# Designing a nanobody against an MrkH-like protein

A tyrosine juts from a helix of the target, the MrkH-like YcgR-like domain-containing protein of Klebsiella pneumoniae. That helix and the neighboring strands and loops form the site for a 121-residue nanobody. All structures and binding effects described here are computed by a predictive model, not measured at the bench.

Target sequence: MTEGTIKTSKYEIIAIFREELRKRTEIEIFFNNTSIITQLTRVDFAEFHIQTHRKIPSGHKIRFLLHSDSGKIEFNAALTKHDNSGVDKGIRYAFSLPECLQVVQRRRDPRFRLRHEHDFLLPRPP

Starting nanobody: QVQLVESGGGLVQAGGSLRLSCAASGYTSSISFMGWFRQAPGKEREGVAAMFAGDDDGLYADSVKGRFTISRDKGKNTVYLQMDSLKPEDTATYYCAALVGKPLGESYFHWGQGTQVTVSS

The two are predicted to dock like this:
């Protein structure tokens, strides 16, 4: 049974998200005992965005799964900005970048769940 | 091993311009991004701009959009940061950084020594 890999560096997380954005990777978003599938639409230094016609609840972190070619990337993120109500192309949601990512294998075995990490690792300046 | 050398910092009046450069050498074929970060006294280091492998566009912090432009010399592993319409709030030590390796694989960060940018009012 293999545990997932954890990424805790903010800038590694941005690099991962940018690559999956470019690949148009499907992102699954879990709320209200259901899920939806869409794509990342924007990634910057503080936030990532998705767009959907579904209303995503606020007030707590939302669970995400990126369906990457090499495995599933799991994380939790908090909604930071809501879009205009009634936008015909759907609602744009912005979320804070997560503090950690876990690469999770697709197996019938129990998944390992790792604790949320608050730190990020930066190399020290010389 | 990758090495990063920054240059181009200095003192400039508000409204002025500076151009930073960062040259990477060594095992540069595995760099997945290069970018610029800054740290003002008493503040945390923040991302300013980055260019990722496979992207033609730069990524920018909201505070610098429209004023700063990141570019890359495709013949060399050199990135530039053109800083226009500088404000006193842009005063900081600016660091070049590179992520070496694959983001989902083995990877590590390299940082430059930093270059000071001081914007006087």
């Amino acid at each position: 049974m293999t545990e997932g890999t954890i990424k805790t560096s903010k800038y590694e997380i941005i690099a991962i998200f940018r690559e999956e954005l470019r690949k148009r990777t499907e992102i699954e978003i879990f709320f209200n005992n259901t899920s939806i599938i869409t794509q990342l639409t924007r990634v910057d230094f503080a936030e990532f965005h998705i767009q959907t016609h579904r209303k995503i609840p606020s007030g707590h972190k939302i669970r995400f799964l990126l369906h990457s070619d090499s495995g599933k990337i799991e994380f939790n993120a908090a909604l930071t900005k809501h879009d205009n109500s009634g936008v015909d192309k759907g609602i744009r949601y912005a979320f804070s970048l997560p503090e950690c990512l876990q690469v999770v294998q697709r197996r019938r075995d129990p998944r390992f769940r790792l604790r949320h990490e608050h730190d990020f690792l930066l190399p020290r300046p010389p | 091993q990758v090495q990063l050398v920054e240059s181009g910092g200095g003192l400039v009046q508000a409204g002025g311009s500076l151009r930073l450069s960062c040259a990477a050498s060594g095992y540069t074929s595995s760099i997945s991004f290069m970018g610029w970060f800054r740290q003002a006294p008493g503040k945390e280091r923040e991302g300013v701009a980055a260019m990722f492998a496979g992207d033609d566009d730069g990524l920018y912090a909201d505070s610098v959009k429209g004023r700063f432009t990141i570019s890359r010399d495709k013949g060399k592993n050199t990135v530039y940061l053109q800083m226009d319409s500088l404000k006193p709030e842009d005063t900081a030590t600016y660091y070049c950084a590179a992520l070496v390796g694959k983001p989902l694989g083995e990877s590590y960060f390299h940082w430059g020594q930093g270059t000071q940018v001081t914007v006087s009012s």

Numbering runs sequentially along each chain, with no antibody scheme. At the start, the binder's Phe33, Phe37 and Phe109 surround that tyrosine, target Tyr11, while the binder's CDR2 and CDR3 loops reach along the helix and to either side. Each round changes the baseline, the best design so far.

1. Relative to the baseline, is Gly54Glu/Leu59Gln/Leu99Val a tighter or a looser binder? Prediction: looser. In CDR2, Gly54 grazes target Arg22 and Leu59 rests on target Asp44 and Phe45; in CDR3, Leu99 meets target Glu12. The variant cannot be placed reliably. Lost hydrophobic surface is a plausible cause, but no single change can be blamed.

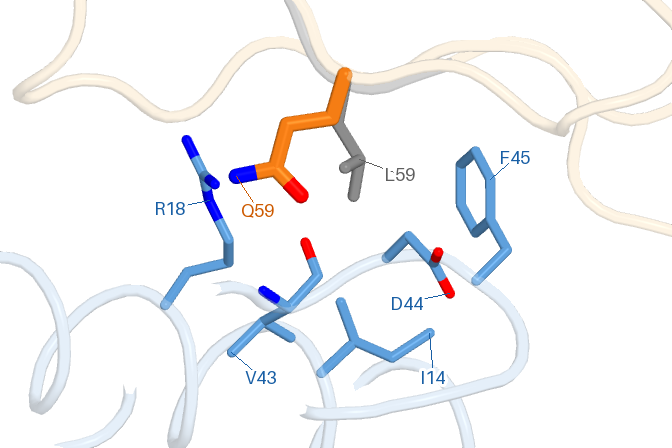
Leu59Gln near target Asp44 and Phe45, with the old side chain gray, the new one orange and target residues blue. Each close-up shows one of several predicted models, with close polar atoms joined by dashes; the description keeps to bonds found in a majority of the models.

2. Were the binder to carry Pro103Val/Phe109Tyr, how would it fare? Prediction: likely worse than the baseline. In CDR3, Pro103 lies against target Ala15 and Ile16 and makes a backbone hydrogen bond to target Lys7, while Phe109 touches target Tyr11. The changes loosen the backbone and add a hydroxyl, but no trustworthy pose emerges to show which matters.

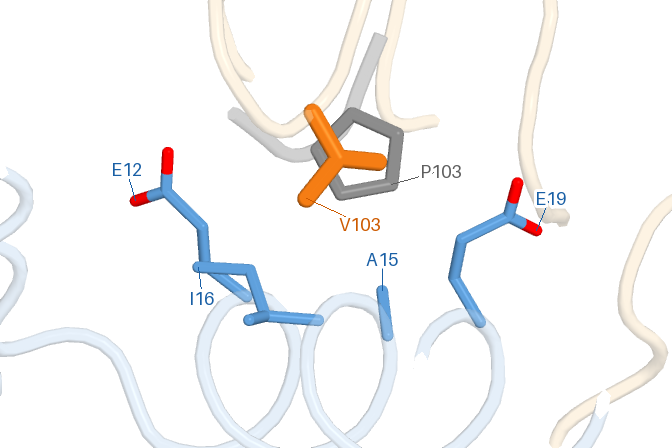
Pro103Val beside target Ala15 and Ile16.

3. In which direction does Asp55Gln push binding? Prediction: nowhere; it stays about level. This CDR2 residue trades its salt bridge with target Arg18 for a hydrogen bond and also leans on target Arg22. A neutral polar group apparently serves about as well as a charge here. The baseline keeps Asp55.

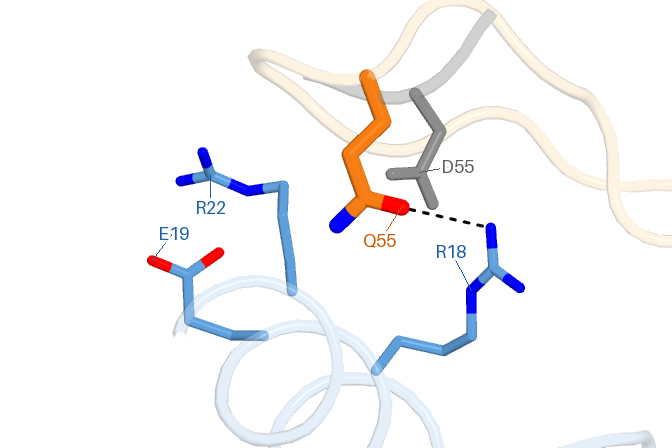
Asp55Gln with target Arg18, Glu19 and Arg22.

4. Does Gly105Asn raise binding? Prediction: it doesn't; binding is flat. With either residue, this CDR3 position makes a backbone hydrogen bond to target Lys7. The added amide finds no partner of its own, which may explain the tie, and the change is dropped.

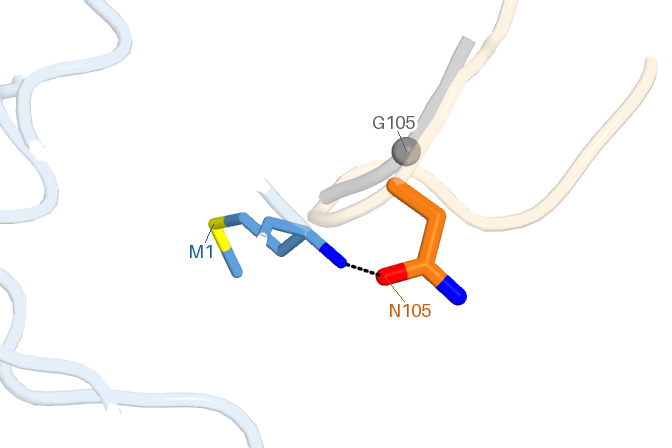
Gly105Asn with target Met1.

5. Would swapping the baseline for Leu59Ile/Gly105Asp improve our hit? Prediction: yes, an improvement. Ile59 keeps leucine's contacts with target Asp44 and Phe45 and adds target Arg18. Asp105 only brushes target Lys7, losing the backbone bond, while binder Gly47 gains one to target Tyr11. Isoleucine branches closer to the backbone and may fit better, though this round cannot divide the credit. Both changes carry forward.

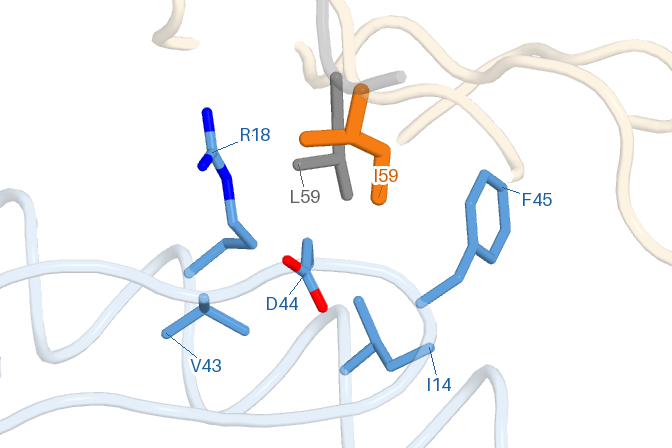
Leu59Ile among target Arg18, Asp44 and Phe45.

6. Does Phe52Gln/Pro103Asp bind more tightly or more loosely than the baseline? Prediction: more loosely. Phe52 in CDR2 covers target Ile14, Ala15 and Arg18, and Pro103 covers target Ala15 and Ile16. With both made polar, the model finds no convincing arrangement, perhaps because this largely nonpolar stretch of helix offers little in return for shedding water.

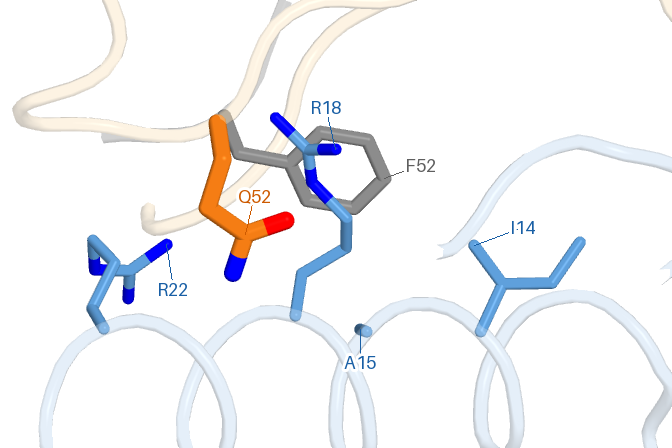
Phe52Gln near target Ile14, Ala15 and Arg18.

7. How would a binder carrying Asp55Glu/Pro103Ser/Leu104Thr fare? Prediction: likely worse. In this baseline, Asp55 forms salt bridges with target Arg18 and Arg22, Pro103 sits on the helix, and Leu104 in CDR3 nestles among target Ile16, Ser70, Ile73 and Val103. The variant's placement is uncertain. Glutamate preserves the charge, so suspicion falls, without proof, on the two small polar replacements.

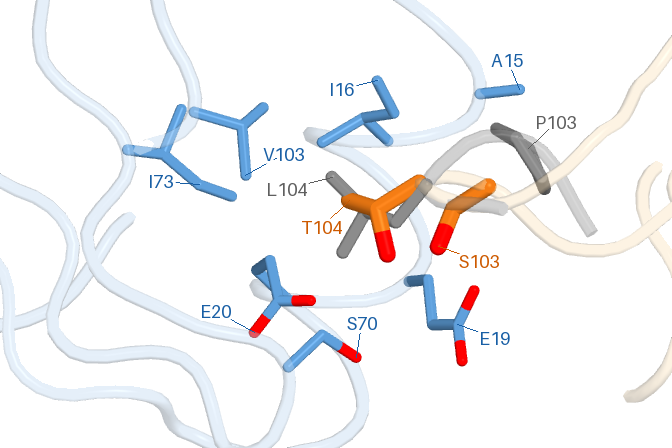
Pro103Ser/Leu104Thr near target Ala15, Ile16, Ile73 and Val103.

8. Which way does Phe33Met move binding? Prediction: upward. Phe33 in CDR1 touches target Tyr11, whereas the slimmer, flexible methionine makes no lasting contact with the target. Elsewhere, binder Asp105 gains a backbone hydrogen bond to target Lys7. The local contacts do not explain the improvement, which may be indirect. Met33 joins the baseline.

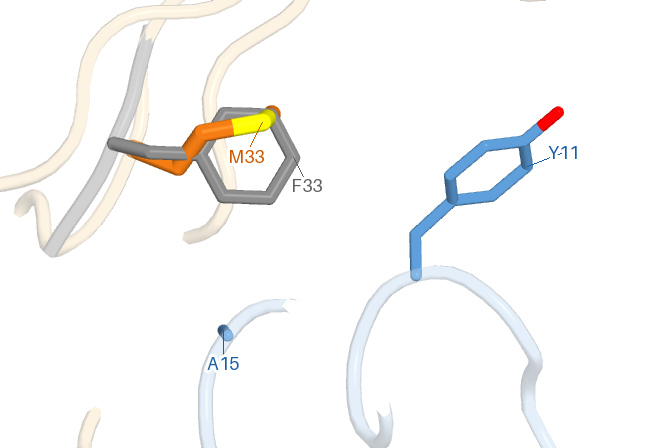
Phe33Met with target Tyr11 and Ala15.

9. Does Leu104Phe strengthen binding? Prediction: it doesn't; it weakens it. Phenylalanine retains leucine's contacts with target Ile16, Ile73 and Val103 and also reaches target Ser70, but the binder moves on the target. The rigid ring may be too bulky for this hydrophobic pocket: touching more residues need not mean fitting better.

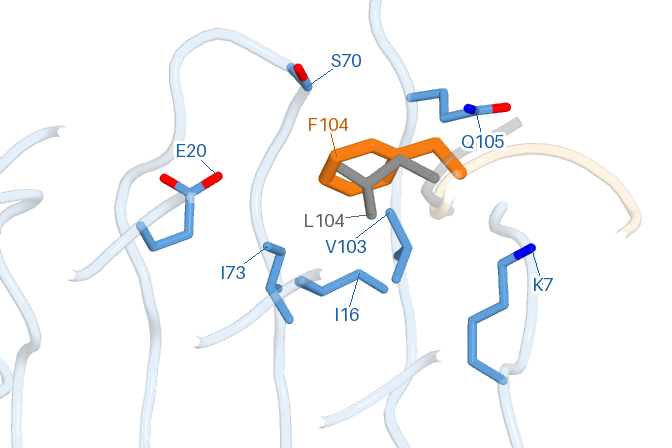
Leu104Phe among target Ile16, Ser70, Ile73 and Val103.

10. Would replacing the baseline with Phe52Arg/Gly54Asp/Leu104Gly be an improvement? Prediction: no, a large setback. The changes put a charge where Phe52 covers the helix, add an acid near target Arg22, and remove the side chain that meets target Ile16, Ile73 and Val103. No dependable complex results. Losing two hydrophobic anchors together is a likely reason.

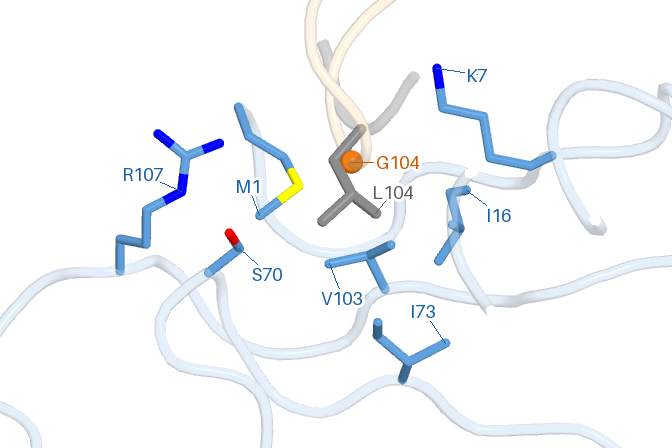
Leu104Gly near target Ile16, Ile73 and Val103.

11. Relative to the baseline, is Phe52Trp a tighter or a looser binder? Prediction: looser. Tryptophan meets the same target residues as phenylalanine, Ile14, Ala15 and Arg18, so the contacts alone give no explanation. Its larger double ring may sit less comfortably against the helix.

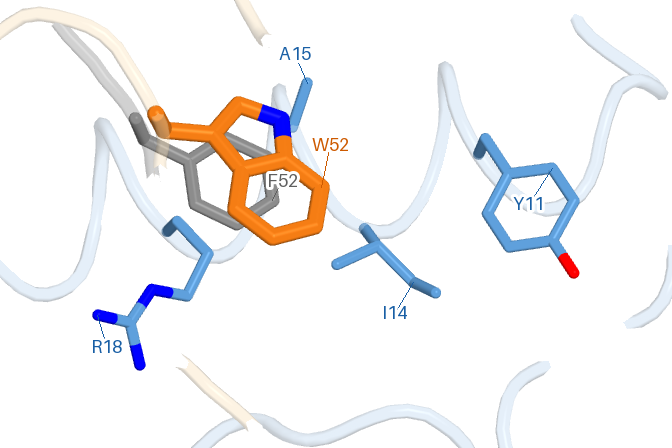
Phe52Trp against target Ile14, Ala15 and Arg18.

12. Were the binder to carry Phe52Gln alone, how would it fare? Prediction: likely far worse. Once a polar amide replaces the ring over target Ile14, Ala15 and Arg18, the model cannot settle on a binding mode. This isolates a change from round 6 and, together with round 11, suggests that the position needs both nonpolar character and the right size.

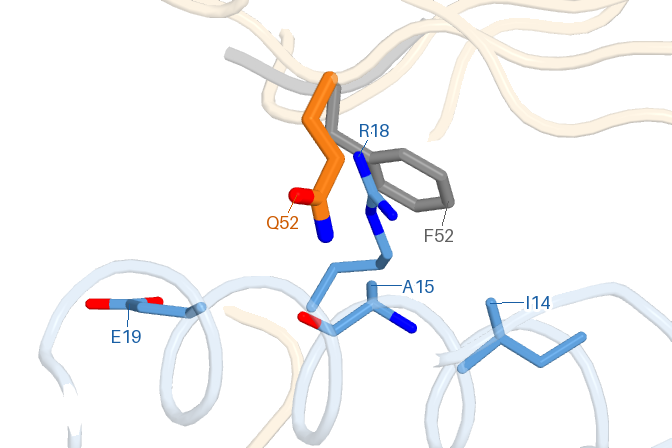
Phe52Gln with target Ile14, Ala15, Arg18 and Glu19.

13. In which direction does Ile59Leu/Phe109Leu push binding? Prediction: nowhere much. Leu109 touches target Tyr11 as phenylalanine does, while Leu59 keeps target Asp44 and Phe45 but lets go of target Arg18. The binder repositions, and its Asp57 loses a salt bridge to that arginine. The changes could each be neutral or could cancel, and the baseline stands.

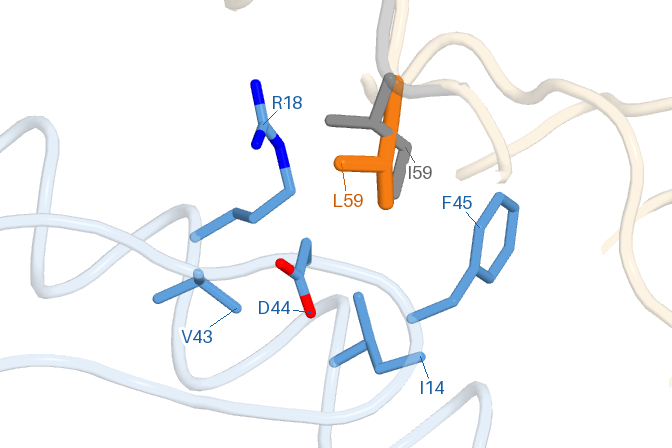
Ile59Leu near target Arg18, Asp44 and Phe45.

14. Does Phe109Leu by itself raise binding? Prediction: it does. Leucine maintains the contact with target Tyr11, so an aromatic partner seems unnecessary here, and binder Ala50 now meets target Phe45. This variant differs from that of round 13 only at position 59, implying that isoleucine there outperforms leucine. Leu109 is kept.

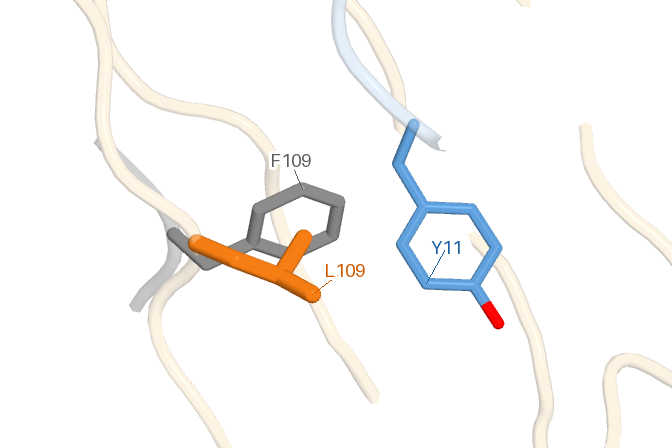
Phe109Leu beside target Tyr11.

15. Would swapping the baseline for Pro103Leu improve our hit? Prediction: no, it's a lateral move. Leucine still covers target Ala15 and Ile16 but gives up proline's contact with target Glu12 and the backbone bond to target Lys7. The binder settles differently, bringing its Ile31, Met34 and Arg72 against target Phe120 and breaking its Asp57 salt bridge to target Arg18. Gains and losses may balance, and the baseline is unchanged.

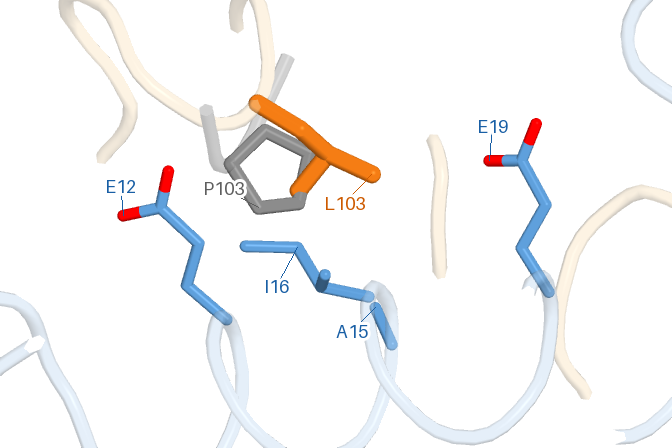
Pro103Leu with target Glu12, Ala15 and Ile16.

16. Is Phe52Trp/Gly54Lys/Pro103Glu a tighter or a looser binder than the baseline? Prediction: much looser. Trp52 leaves target Ile14 and extends to target Glu19 and Arg22. Lys54 forms a salt bridge with target Glu19, but Glu103 puts a negative charge near that same acid and target Glu20. Hydrogen bonds to target Lys7 and Glu12 disappear. Repulsion and lost bonds plausibly outweigh the new bridge, and tryptophan is already unfavorable alone.

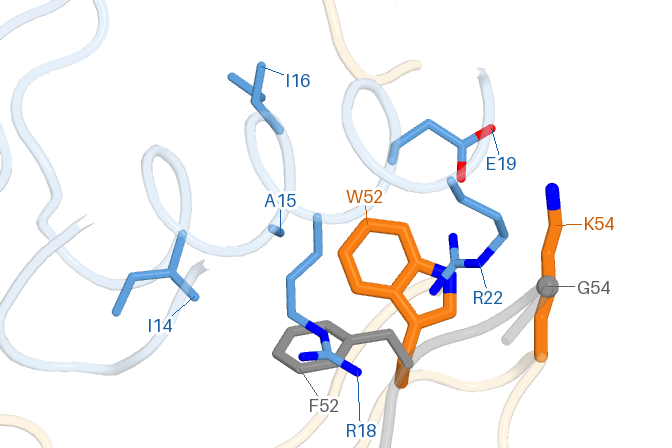
Phe52Trp/Gly54Lys near target Arg18, Glu19 and Arg22.

17. How would the binder fare with Ile31Met/Ala50Val/Pro103Leu? Prediction: likely better than the baseline. Position 31 in CDR1 has no stable target contact before or after. Val50 in CDR2 offers target Phe45 a larger nonpolar group than alanine. Leu103 covers target Ala15 and Ile16, this time keeping the backbone bond to target Lys7. At target Arg18, binder Asp57 exchanges its salt bridge for a backbone hydrogen bond, and binder Ile59 loses contact. Since Pro103Leu alone is neutral, Val50 is a tempting explanation, but it is never tested separately. All three changes carry forward.

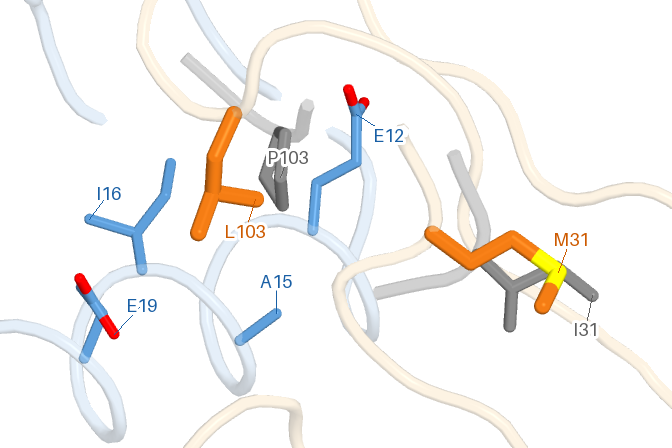
Ile31Met/Pro103Leu, shown with target Glu12, Ala15, Ile16 and Glu19.

18. Which way does Leu104Met push binding? Prediction: neither way; it roughly stays put. Methionine reaches the same target Ile16, Ile73 and Val103, although the binder moves and a backbone hydrogen bond to target Gln105 is lost. A flexible nonpolar chain seems to suit this pocket better than the ring of round 9. Leu104 remains.

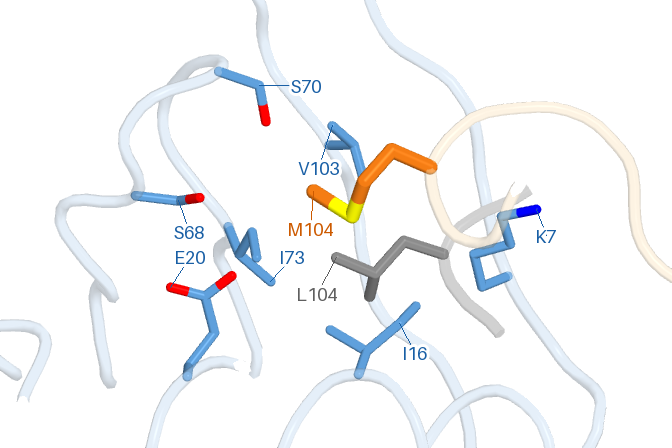
Leu104Met among target Ile16, Ile73 and Val103.

The best design overall comes from round 17 and carries Ile31Met/Phe33Met/Ala50Val/Leu59Ile/Pro103Leu/Gly105Asp/Phe109Leu. It is predicted to bind far better than the starting nanobody, with moderate confidence in the modelled interface.

Final nanobody: QVQLVESGGGLVQAGGSLRLSCAASGYTSSMSMMGWFRQAPGKEREGVAVMFAGDDDGIYADSVKGRFTISRDKGKNTVYLQMDSLKPEDTATYYCAALVGKLLDESYLHWGQGTQVTVSS

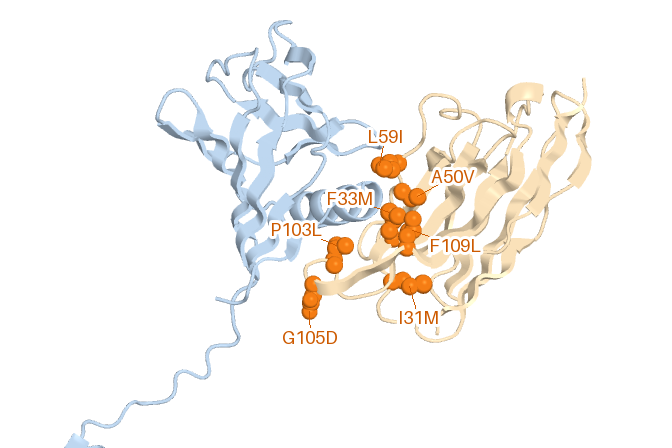
The whole final complex, with the target pale blue, the binder pale orange and side chains that differ from the start as orange spheres.

The predictions favor a binder that covers the target's helix and its flanks with nonpolar side chains of well-matched size. The clearest preferences are phenylalanine at binder position 52, over target Ile14, Ala15 and Arg18, and leucine or methionine at 104, among target Ile16, Ile73 and Val103. Proline or leucine serves at 103. Binder Ile59 and Val50 cover target Phe45, while binder Phe37 and Leu109 hold target Tyr11. Near that tyrosine, methionine at 33 and leucine at 109 each do better than phenylalanine.

Around this core, the favored design keeps backbone hydrogen bonds from CDR3 to target Lys7, a hydrogen bond from binder Ser107 to target Glu12, and polar partners for target Arg18 at 55 and 57, though 55 need not be charged. The predictions argue against glutamine or tryptophan at 52 and phenylalanine at 104. Less firmly, because the evidence comes from combined changes, they discourage shrinking Leu104, making 59 polar, or placing a polar residue at 103, especially an acid near target Glu19 and Glu20.